Picture a phenylalanine on a helix, its ring within an antibody's reach. It belongs to our target, a response regulator receiver domain-containing protein from Dyadobacter, and our binder is an antibody Fv. Every structure and outcome here comes from computation, with nothing measured.

Here is the target: MNNNILLIDDDPDDHEIFEFALGLAYPTATCEHSYNCQDAAEKIKKRLFPLPENIFLDFNMPMMELPKCLFAIHEALGVDHADIVILTGFAKADLPNFNAFGVVKVISKPSTIELLAEEIQDVVGYKARA

And here is the starting design: VH: DVQLQESGPSLVKPSQTLSLTCSVTGDSIKRWNLSWIRKFPGNRLEYMGYVDSDDDTFYNPSLKSRISITRDTSKNQYYLDLNSVTTEDTATYYCANINGPYWGQGTLVTVSA VL: DIVLTQSPATLSVTPGNSVSLSCRASQSVDHALHWYQQKSHESPRLLIKYAKIRLSGIPSRFRGRGRGTRFRLSINSVETEDFGMYFCQQLMQNPNTFGGGTKLEIK

Folding the sequences together gives this model.
């Protein structure tokens, strides 16, 4: 099983931080990058890269936009499955509830790359290899 | 294959606590969000609440402070406690991972003197 | 709470004919609406997620459509195995809520 990851985040610096944290957590994982949900859904729909097992979505959009983003991702996946993880700069206690949209975890962005790597490892490394 | 199985008493007296266990096999629950849902006589479904992978919970306000949902990842089990039951709590109780989706078979609990 | 109203309560049909089941939400749930089938003595089975996305293993005769407050589940050429209860569930807002169900029965 490959560790294929998709990161959706509109900030190029966040992609660099995530890549470094991913390298600490799971150096053999591959990560595709998208700057918005529409681009991500298009790439998934066209199967332009190996389908991700985990999709990390940096939540930095109005509450009304998140259902549209999650629907676009699910429509593009069709019958295929990916675990969706929300990354956010907000404290978890201040977050809206995302449980119902196929989101398996909400991560408040940690203050260090090492803590972010631990969060990534908890999600990605959780799946046992036979 | 992933399986969920509810277990617990089928008969509970009014004013007591209804306690159910959901046992999961075929996958680790570490990343799961698990919901409890009940079906009343007459086919009405009620979403009771959930516990997520960080042990944070949501409880339906209709159940107020009577409900508690917990888990033990080392036993791969979830637990439902419903305090101070009345005959109106008679229902079939399901545990479910709505993201799978995976549903237990359901267990009928009757609240009767 | 968001109220889901399903109609009709009972729908009698001869196998081979097509049916359409309705679910109306008291306020917009966008696409956050699931359709379940439940047969006697079985747990609910998810057929359609997010209004129109069919799950793996669900026959193509099942088709969901709608957005916002009005949703439909179509079953083209009903088969004997399709009889049972059908529920919609909204996932836009906690608490999640279910419709009252439509019983699909043989005519």
């Amino acid at each position: 099983m490959n560790n294929n990851i998709l990161l959706i985040d509109d900030d190029p610096d966040d992609h660099e931080i995530f890549e470094f944290a991913l390298g600490l957590a799971y150096p053999t994982a591959t990560c595709e990058h998208s700057y918005n949900c529409q681009d991500a859904a298009e790439k998934i729909k066209k199967r332009l890269f190996p389908l991700p097992e985990n999709i990390f979505l940096d939540f930095n959009m109005p509450m009304m936009e998140l259902p549209k983003c999650l629907f676009a991702i699910h429509e593009a996946l069709g019958v295929d499955h990916a675990d969706i993880v929300i990354l956010t700069g907000f404290a978890k206690a201040d977050l809206p509830n995302f449980n119902a949209f196929g989101v398996v975890k909400v991560i408040s962005k940690p203050s260090t790359i090492e803590l972010l790597a631990e969060e990534i490892q908890d999600v990605v490394g959780y799946k046992a290899r036979a | 294959d992933v399986q969920l199985q509810e277990s617990g008493p089928s008969l509970v007296k009014p004013s007591q606590t209804l306690s159910l266990t959901c046992s999961v096999t075929g996958d680790s629950i570490k990343r799961w969000n698990l919901s409890w849902i009940r079906k009343f006589p007459g086919n009405r479904l009620e979403y009771m609440g959930y516990v997520d992978s960080d042990d944070d919970t949501f409880y339906n306000p209709s159940l107020k402070s009577r409900i508690s949902i917990t888990r033990d990842t080392s036993k791969n089990q979830y637990y439902l406690d419903l305090n101070s039951v009345t005959t109106e709590d008679t229902a079939t109780y399901y545990c479910a991972n709505i993201n799978g989706p995976y549903w237990g078979q359901g267990t009928l609990v009757t609240v009767s003197a | 709470d968001i109220v889901l109203t399903q109609s009709p309560a009972t729908l009698s049909v001869t196998p081979g004919n097509s049916v359409s089941l309705s679910c109306r939400a008291s306020q917009s749930v966008d696409h956050a609406l699931h359709w379940y089938q439940q047969k006697s003595h079985e747990s609910p089975r998810l057929l359609i997620k997010y209004a129109k996305i069919r799950l793996s293993g669900i026959p193509s005769r099942f088709r969901g459509r709608g957005r916002g407050t009005r949703f439909r589940l179509s079953i083209n050429s009903v088969e004997t195995e399709d009889f049972g209860m059908y529920f919609c569930q909204q996932l836009m807002q906690n608490p999640n809520t279910f419709g009252g169900g439509t019983k699909l029965e043989i005519k």

Numbering runs sequentially along each chain. Binder residues carry VH or VL, and all others are the target's.

At the outset, that ring, Phe71, meets VL His31, VL Tyr50 and VL Lys52. Across the site, VH Asp52, VH Asp54 and VH Asp56 form salt bridges with Lys92.

## Trial 1: VH 100

We begin with VH G100R, which is predicted to bind more tightly. The glycine in CDR-H3 had no consistent partner, whereas arginine lies against His81, so reach probably matters. Nearby, VH Asn99 and VL Lys49 gain hydrogen bonds to the target's backbone. This becomes the best design so far.

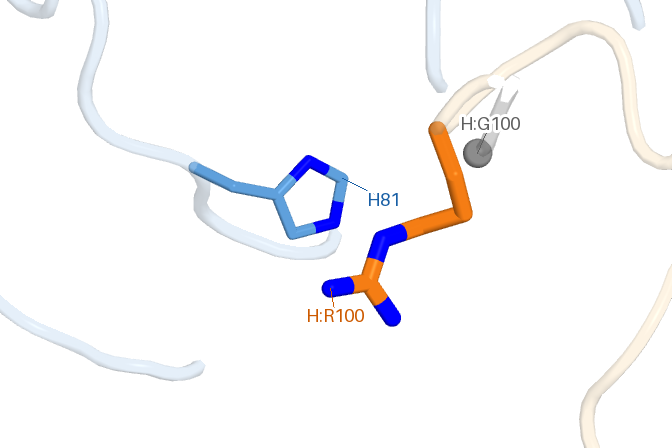
VH G100R beside His81, with the old side chain gray, the new one orange and target residues blue. In every panel, a dashed line is a polar contact in that particular model; the discussion ignores those that don't recur across predictions.

## Trial 2: VH 54 and VL 31

With VH D54W + VL H31L, predicted binding is far weaker, and we drop both. Tryptophan rests against Lys92 and Val106 but forfeits the aspartate's salt bridges to Lys92 and Lys105. Leucine still meets Phe71, as histidine did. The lost charge is the likelier culprit, though this pair cannot prove it.

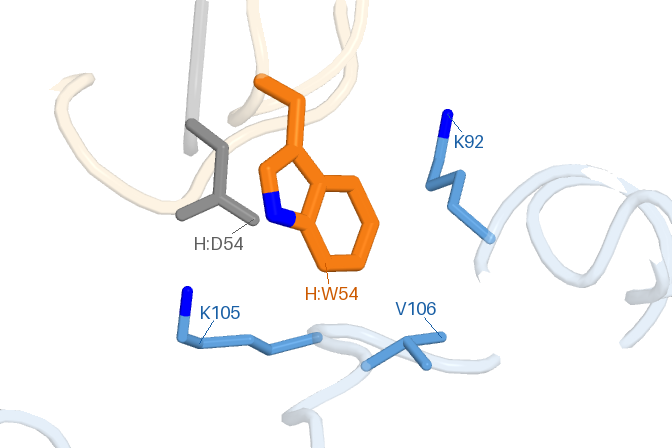
VH D54W with Lys92, Lys105 and Val106.

## Trial 3: VH 31 and 53

VH R31G + VH S53T is superior by the score, and we keep both. Glycine surrenders the arginine's salt bridge to Asp83 and its contacts with Val123. In CDR-H2, however, where serine only grazed the target, threonine hydrogen-bonds to the Val104 backbone and leans on Tyr126. Those gains may outweigh the losses.

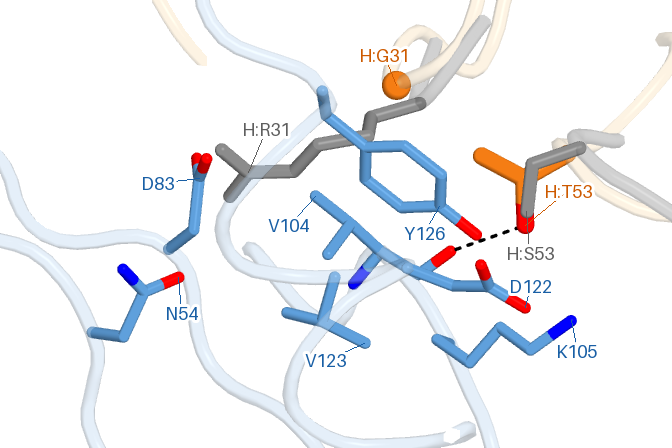
VH R31G + VH S53T with Asp83, Val104, Val123 and Tyr126.

## Trial 4: VH 28 and 50

VH S28K + VH Y50P is predicted to bind more weakly, so neither stays. Lysine finds no lasting partner where serine brushed Tyr126. Proline keeps the tyrosine's contact with Asn99 but loses Asn97, and VH Thr53 slips off Tyr126. Proline may strain the backbone, but either substitution could be responsible.

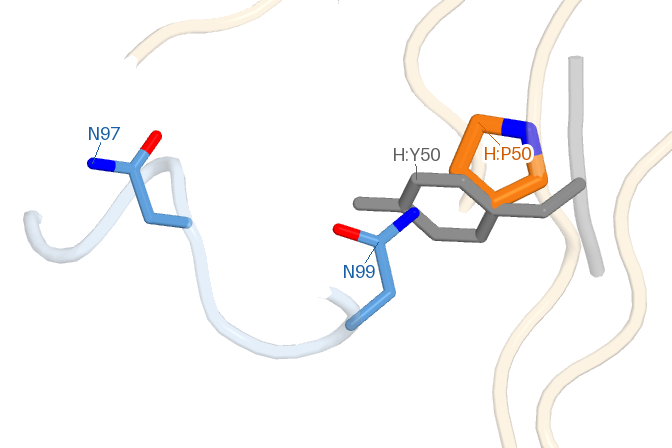
VH Y50P with Asn97 and Asn99.

## Trial 5: VH 31 and VL 49

Next comes VH G31V + VL K49N, which is inferior by the score and is set aside. Valine settles against Tyr126 while VH Thr53 loses that contact, suggesting competition for space. In the VL framework, asparagine seems too short to keep the lysine's hydrogen bond to the Gly78 backbone.

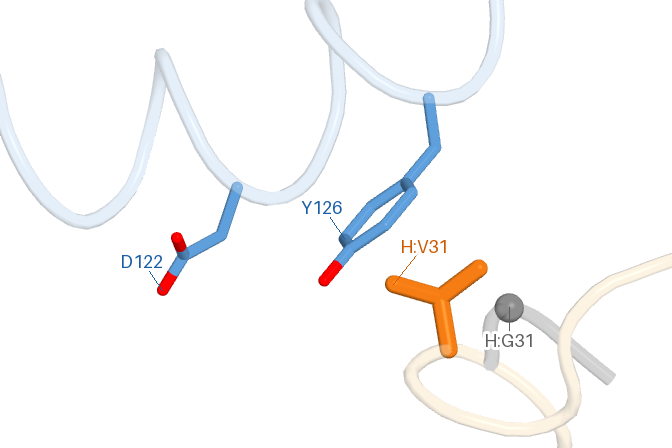
VH G31V with Asp122 and Tyr126.

## Trial 6: VL 94

VL N94E leaves predicted binding about the same. The longer glutamate in CDR-L3 rests on Asn97, which asparagine only skimmed, but that apparently adds little. The best design so far stands.

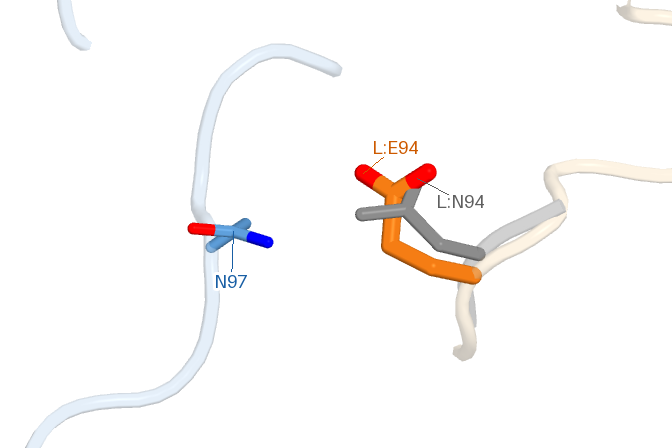
VL N94E beside Asn97.

## Trial 7: VH 100

For VH R100N, the prediction is weaker binding. Arginine both lay against His81 and hydrogen-bonded to it, while asparagine hardly reaches it. Together with the glycine we started from, this suggests a need for a long polar side chain. The arginine stays.

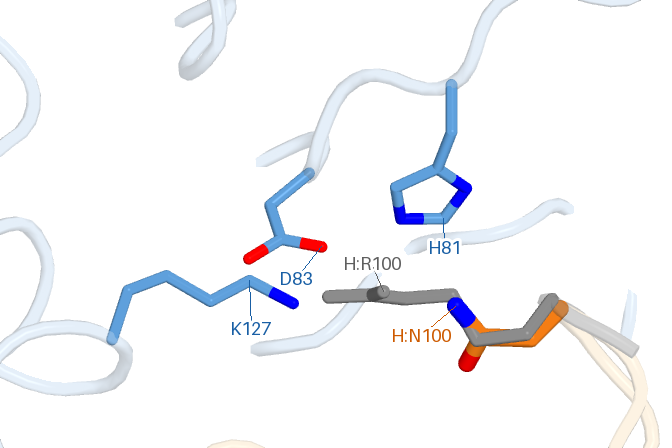
VH R100N with His81, Asp83 and Lys127.

## Trial 8: VH 30 and 99

By the score, VH K30I + VH N99Q is inferior, and we discard it. Isoleucine presses on Tyr126, which lysine scarcely touched, and again VH Thr53 loses that ring. Glutamine stays against Gly102 but moves the asparagine's backbone hydrogen bond from Asn99 to Val103. Either shift might be costly.

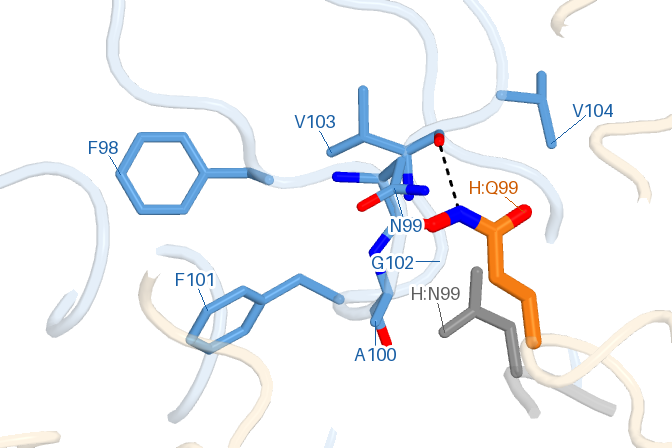
VH N99Q with Asn99, Gly102 and Val103.

## Trial 9: VL 32, 91, 92 and 94

VL A32G + VL L91I + VL M92L + VL N94E is predicted to bind more tightly, and all four carry forward. Glycine gives up the alanine's contact with Phe101. Isoleucine picks up that ring while holding Ala100, and leucine covers both Phe101 and Pro67, which methionine merely brushed. Glutamate hydrogen-bonds to Asn97, though alone it made no clear difference. A better nonpolar fit around Phe101 is a plausible explanation.

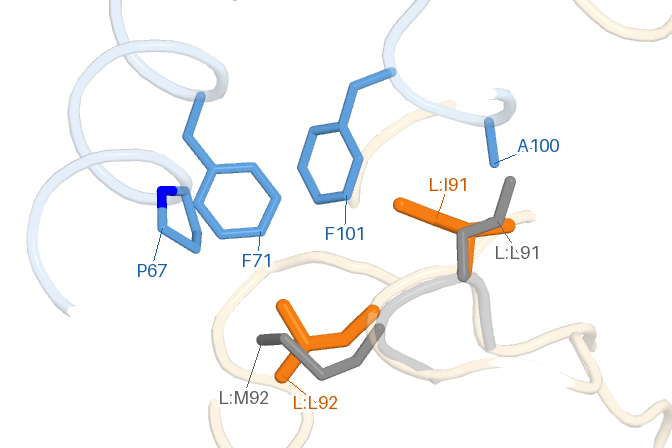
VL L91I + VL M92L with Pro67, Phe71, Ala100 and Phe101.

## Trial 10: VH 56

VH D56Y weakens predicted binding, so the aspartate remains. Tyrosine exchanges the salt bridge to Lys92 for contact with Asn97. With only one substitution, we have firmer grounds to infer that this spot prefers negative charge to aromatic bulk.

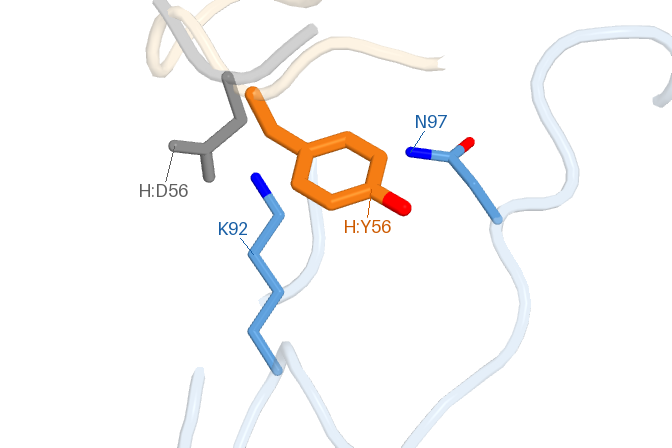
VH D56Y with Lys92 and Asn97.

## Trial 11: VL 91 and 96

VL I91F + VL N96T comes out inferior by the score, and we leave it behind. Phenylalanine meets Ala100 and Phe101, just as isoleucine did, while threonine loses the asparagine's faint touch on Ala100. Farther off, VH Thr53 and VH Asn99 each lose a backbone hydrogen bond, so perhaps the larger ring shifts the whole Fv.

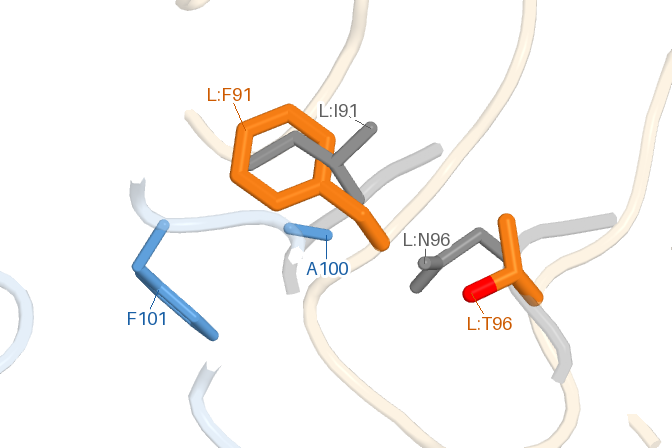
VL I91F + VL N96T with Ala100 and Phe101.

## Trial 12: VH 53

VH T53S, a return to serine, is predicted to bind more weakly. The hydrogen bond to the Val104 backbone disappears, although both residues have a hydroxyl. Threonine's methyl group presumably helps hold that hydroxyl in position, and we retain it.

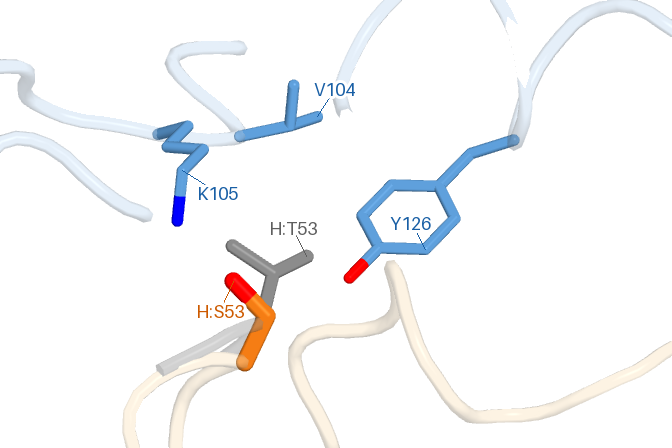
VH T53S with Val104, Lys105 and Tyr126.

## Trial 13: VH 31 and VL 91

The score finds VH G31Y + VL I91L inferior, and neither is adopted. Tyrosine reaches far beyond glycine, meeting Lys105, Val123 and Tyr126 and hydrogen-bonding to Asp122. Leucine holds Ala100 but lets go of Phe101. That loss may matter more than the added contacts, or the tyrosine may itself fit poorly.

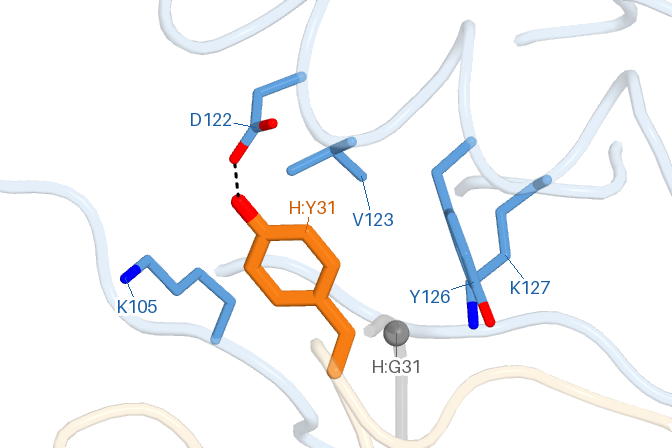
VH G31Y with Lys105, Asp122, Val123 and Tyr126.

## Trial 14: VH 31 and VL 32, 56 and 92

Weaker binding is predicted for VH G31S + VL G32Y + VL S56T + VL L92S, so we keep none. VH Ser31, like glycine, hardly engages the target, and VL Thr56 adds a hydrogen bond to the Val79 backbone. VL Tyr32 spreads over Pro67, Phe71 and Phe101, while VL Ser92 abandons the leucine's hold on Pro67 and Phe101. The ring may be a poor replacement for that leucine.

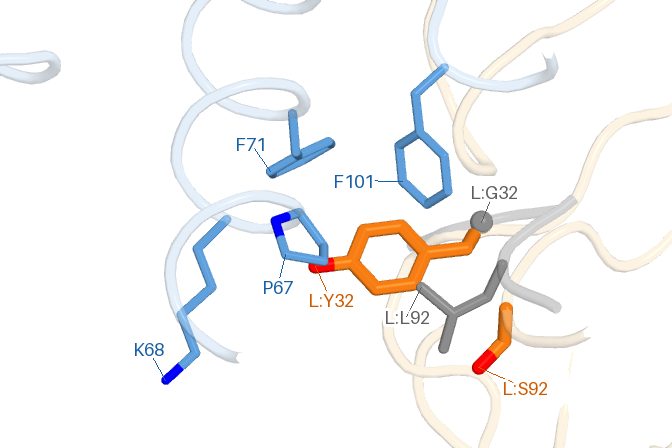
VL G32Y + VL L92S with Pro67, Phe71 and Phe101.

## Trial 15: VH 50 and VL 50

VH Y50V + VL Y50F is superior by the score, and we take both. Valine loses Asn97 and only grazes Asn99. Phenylalanine stays against Phe71, His74 and Phe101 but lacks the tyrosine's hydrogen bonds to His74 and the Ala100 backbone. Other hydrogen bonds vanish too, so the contacts do not explain the gain.

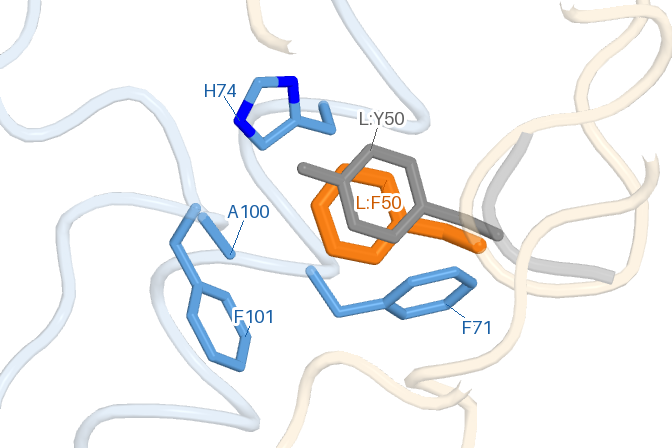
VL Y50F with Phe71, His74, Ala100 and Phe101.

## What the target wants

That gives us the overall best design, with a confidently modelled interface and much tighter predicted binding than the start. It carries VH R31G + S53T + Y50V + G100R and VL A32G + Y50F + L91I + M92L + N94E.

Here is its sequence: VH: DVQLQESGPSLVKPSQTLSLTCSVTGDSIKGWNLSWIRKFPGNRLEYMGVVDTDDDTFYNPSLKSRISITRDTSKNQYYLDLNSVTTEDTATYYCANINRPYWGQGTLVTVSA VL: DIVLTQSPATLSVTPGNSVSLSCRASQSVDHGLHWYQQKSHESPRLLIKFAKIRLSGIPSRFRGRGRGTRFRLSINSVETEDFGMYFCQQILQEPNTFGGGTKLEIK

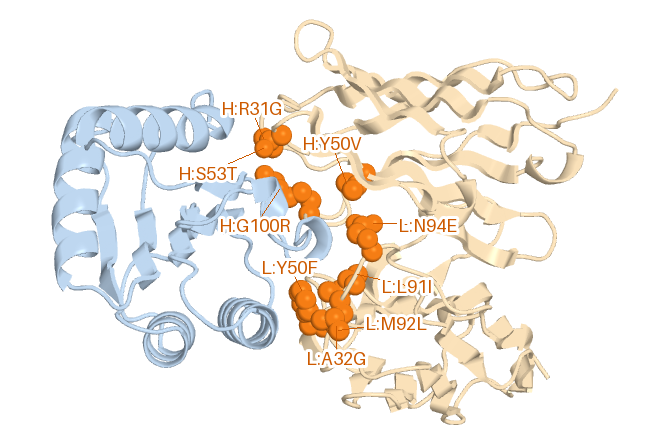
The whole final complex, with the target pale blue, the binder pale orange and side chains that differ from the start as orange spheres.

So what should you take home? The predictions favor acidic residues at VH 52, 54 and 56 facing Lys92, with VH 54 also reaching Lys105. They favor threonine at VH 53 for the Val104 backbone and arginine at VH 100 for His81. Around Pro67, Phe71, Ala100 and Phe101, the preference appears nonpolar: an aromatic ring at VL 50, isoleucine at VL 91 and leucine at VL 92, though these were changed only in combinations.

The same predictions argue against trading those aspartates for aromatics or shortening VH 53 or VH 100. More tentatively, they favor keeping glycine at VH 31, along with VH Asn99 and VL Lys49 for their backbone hydrogen bonds. Above all, avoid adding bulk just to touch more of the target, since several designs with new contacts are predicted to bind more weakly.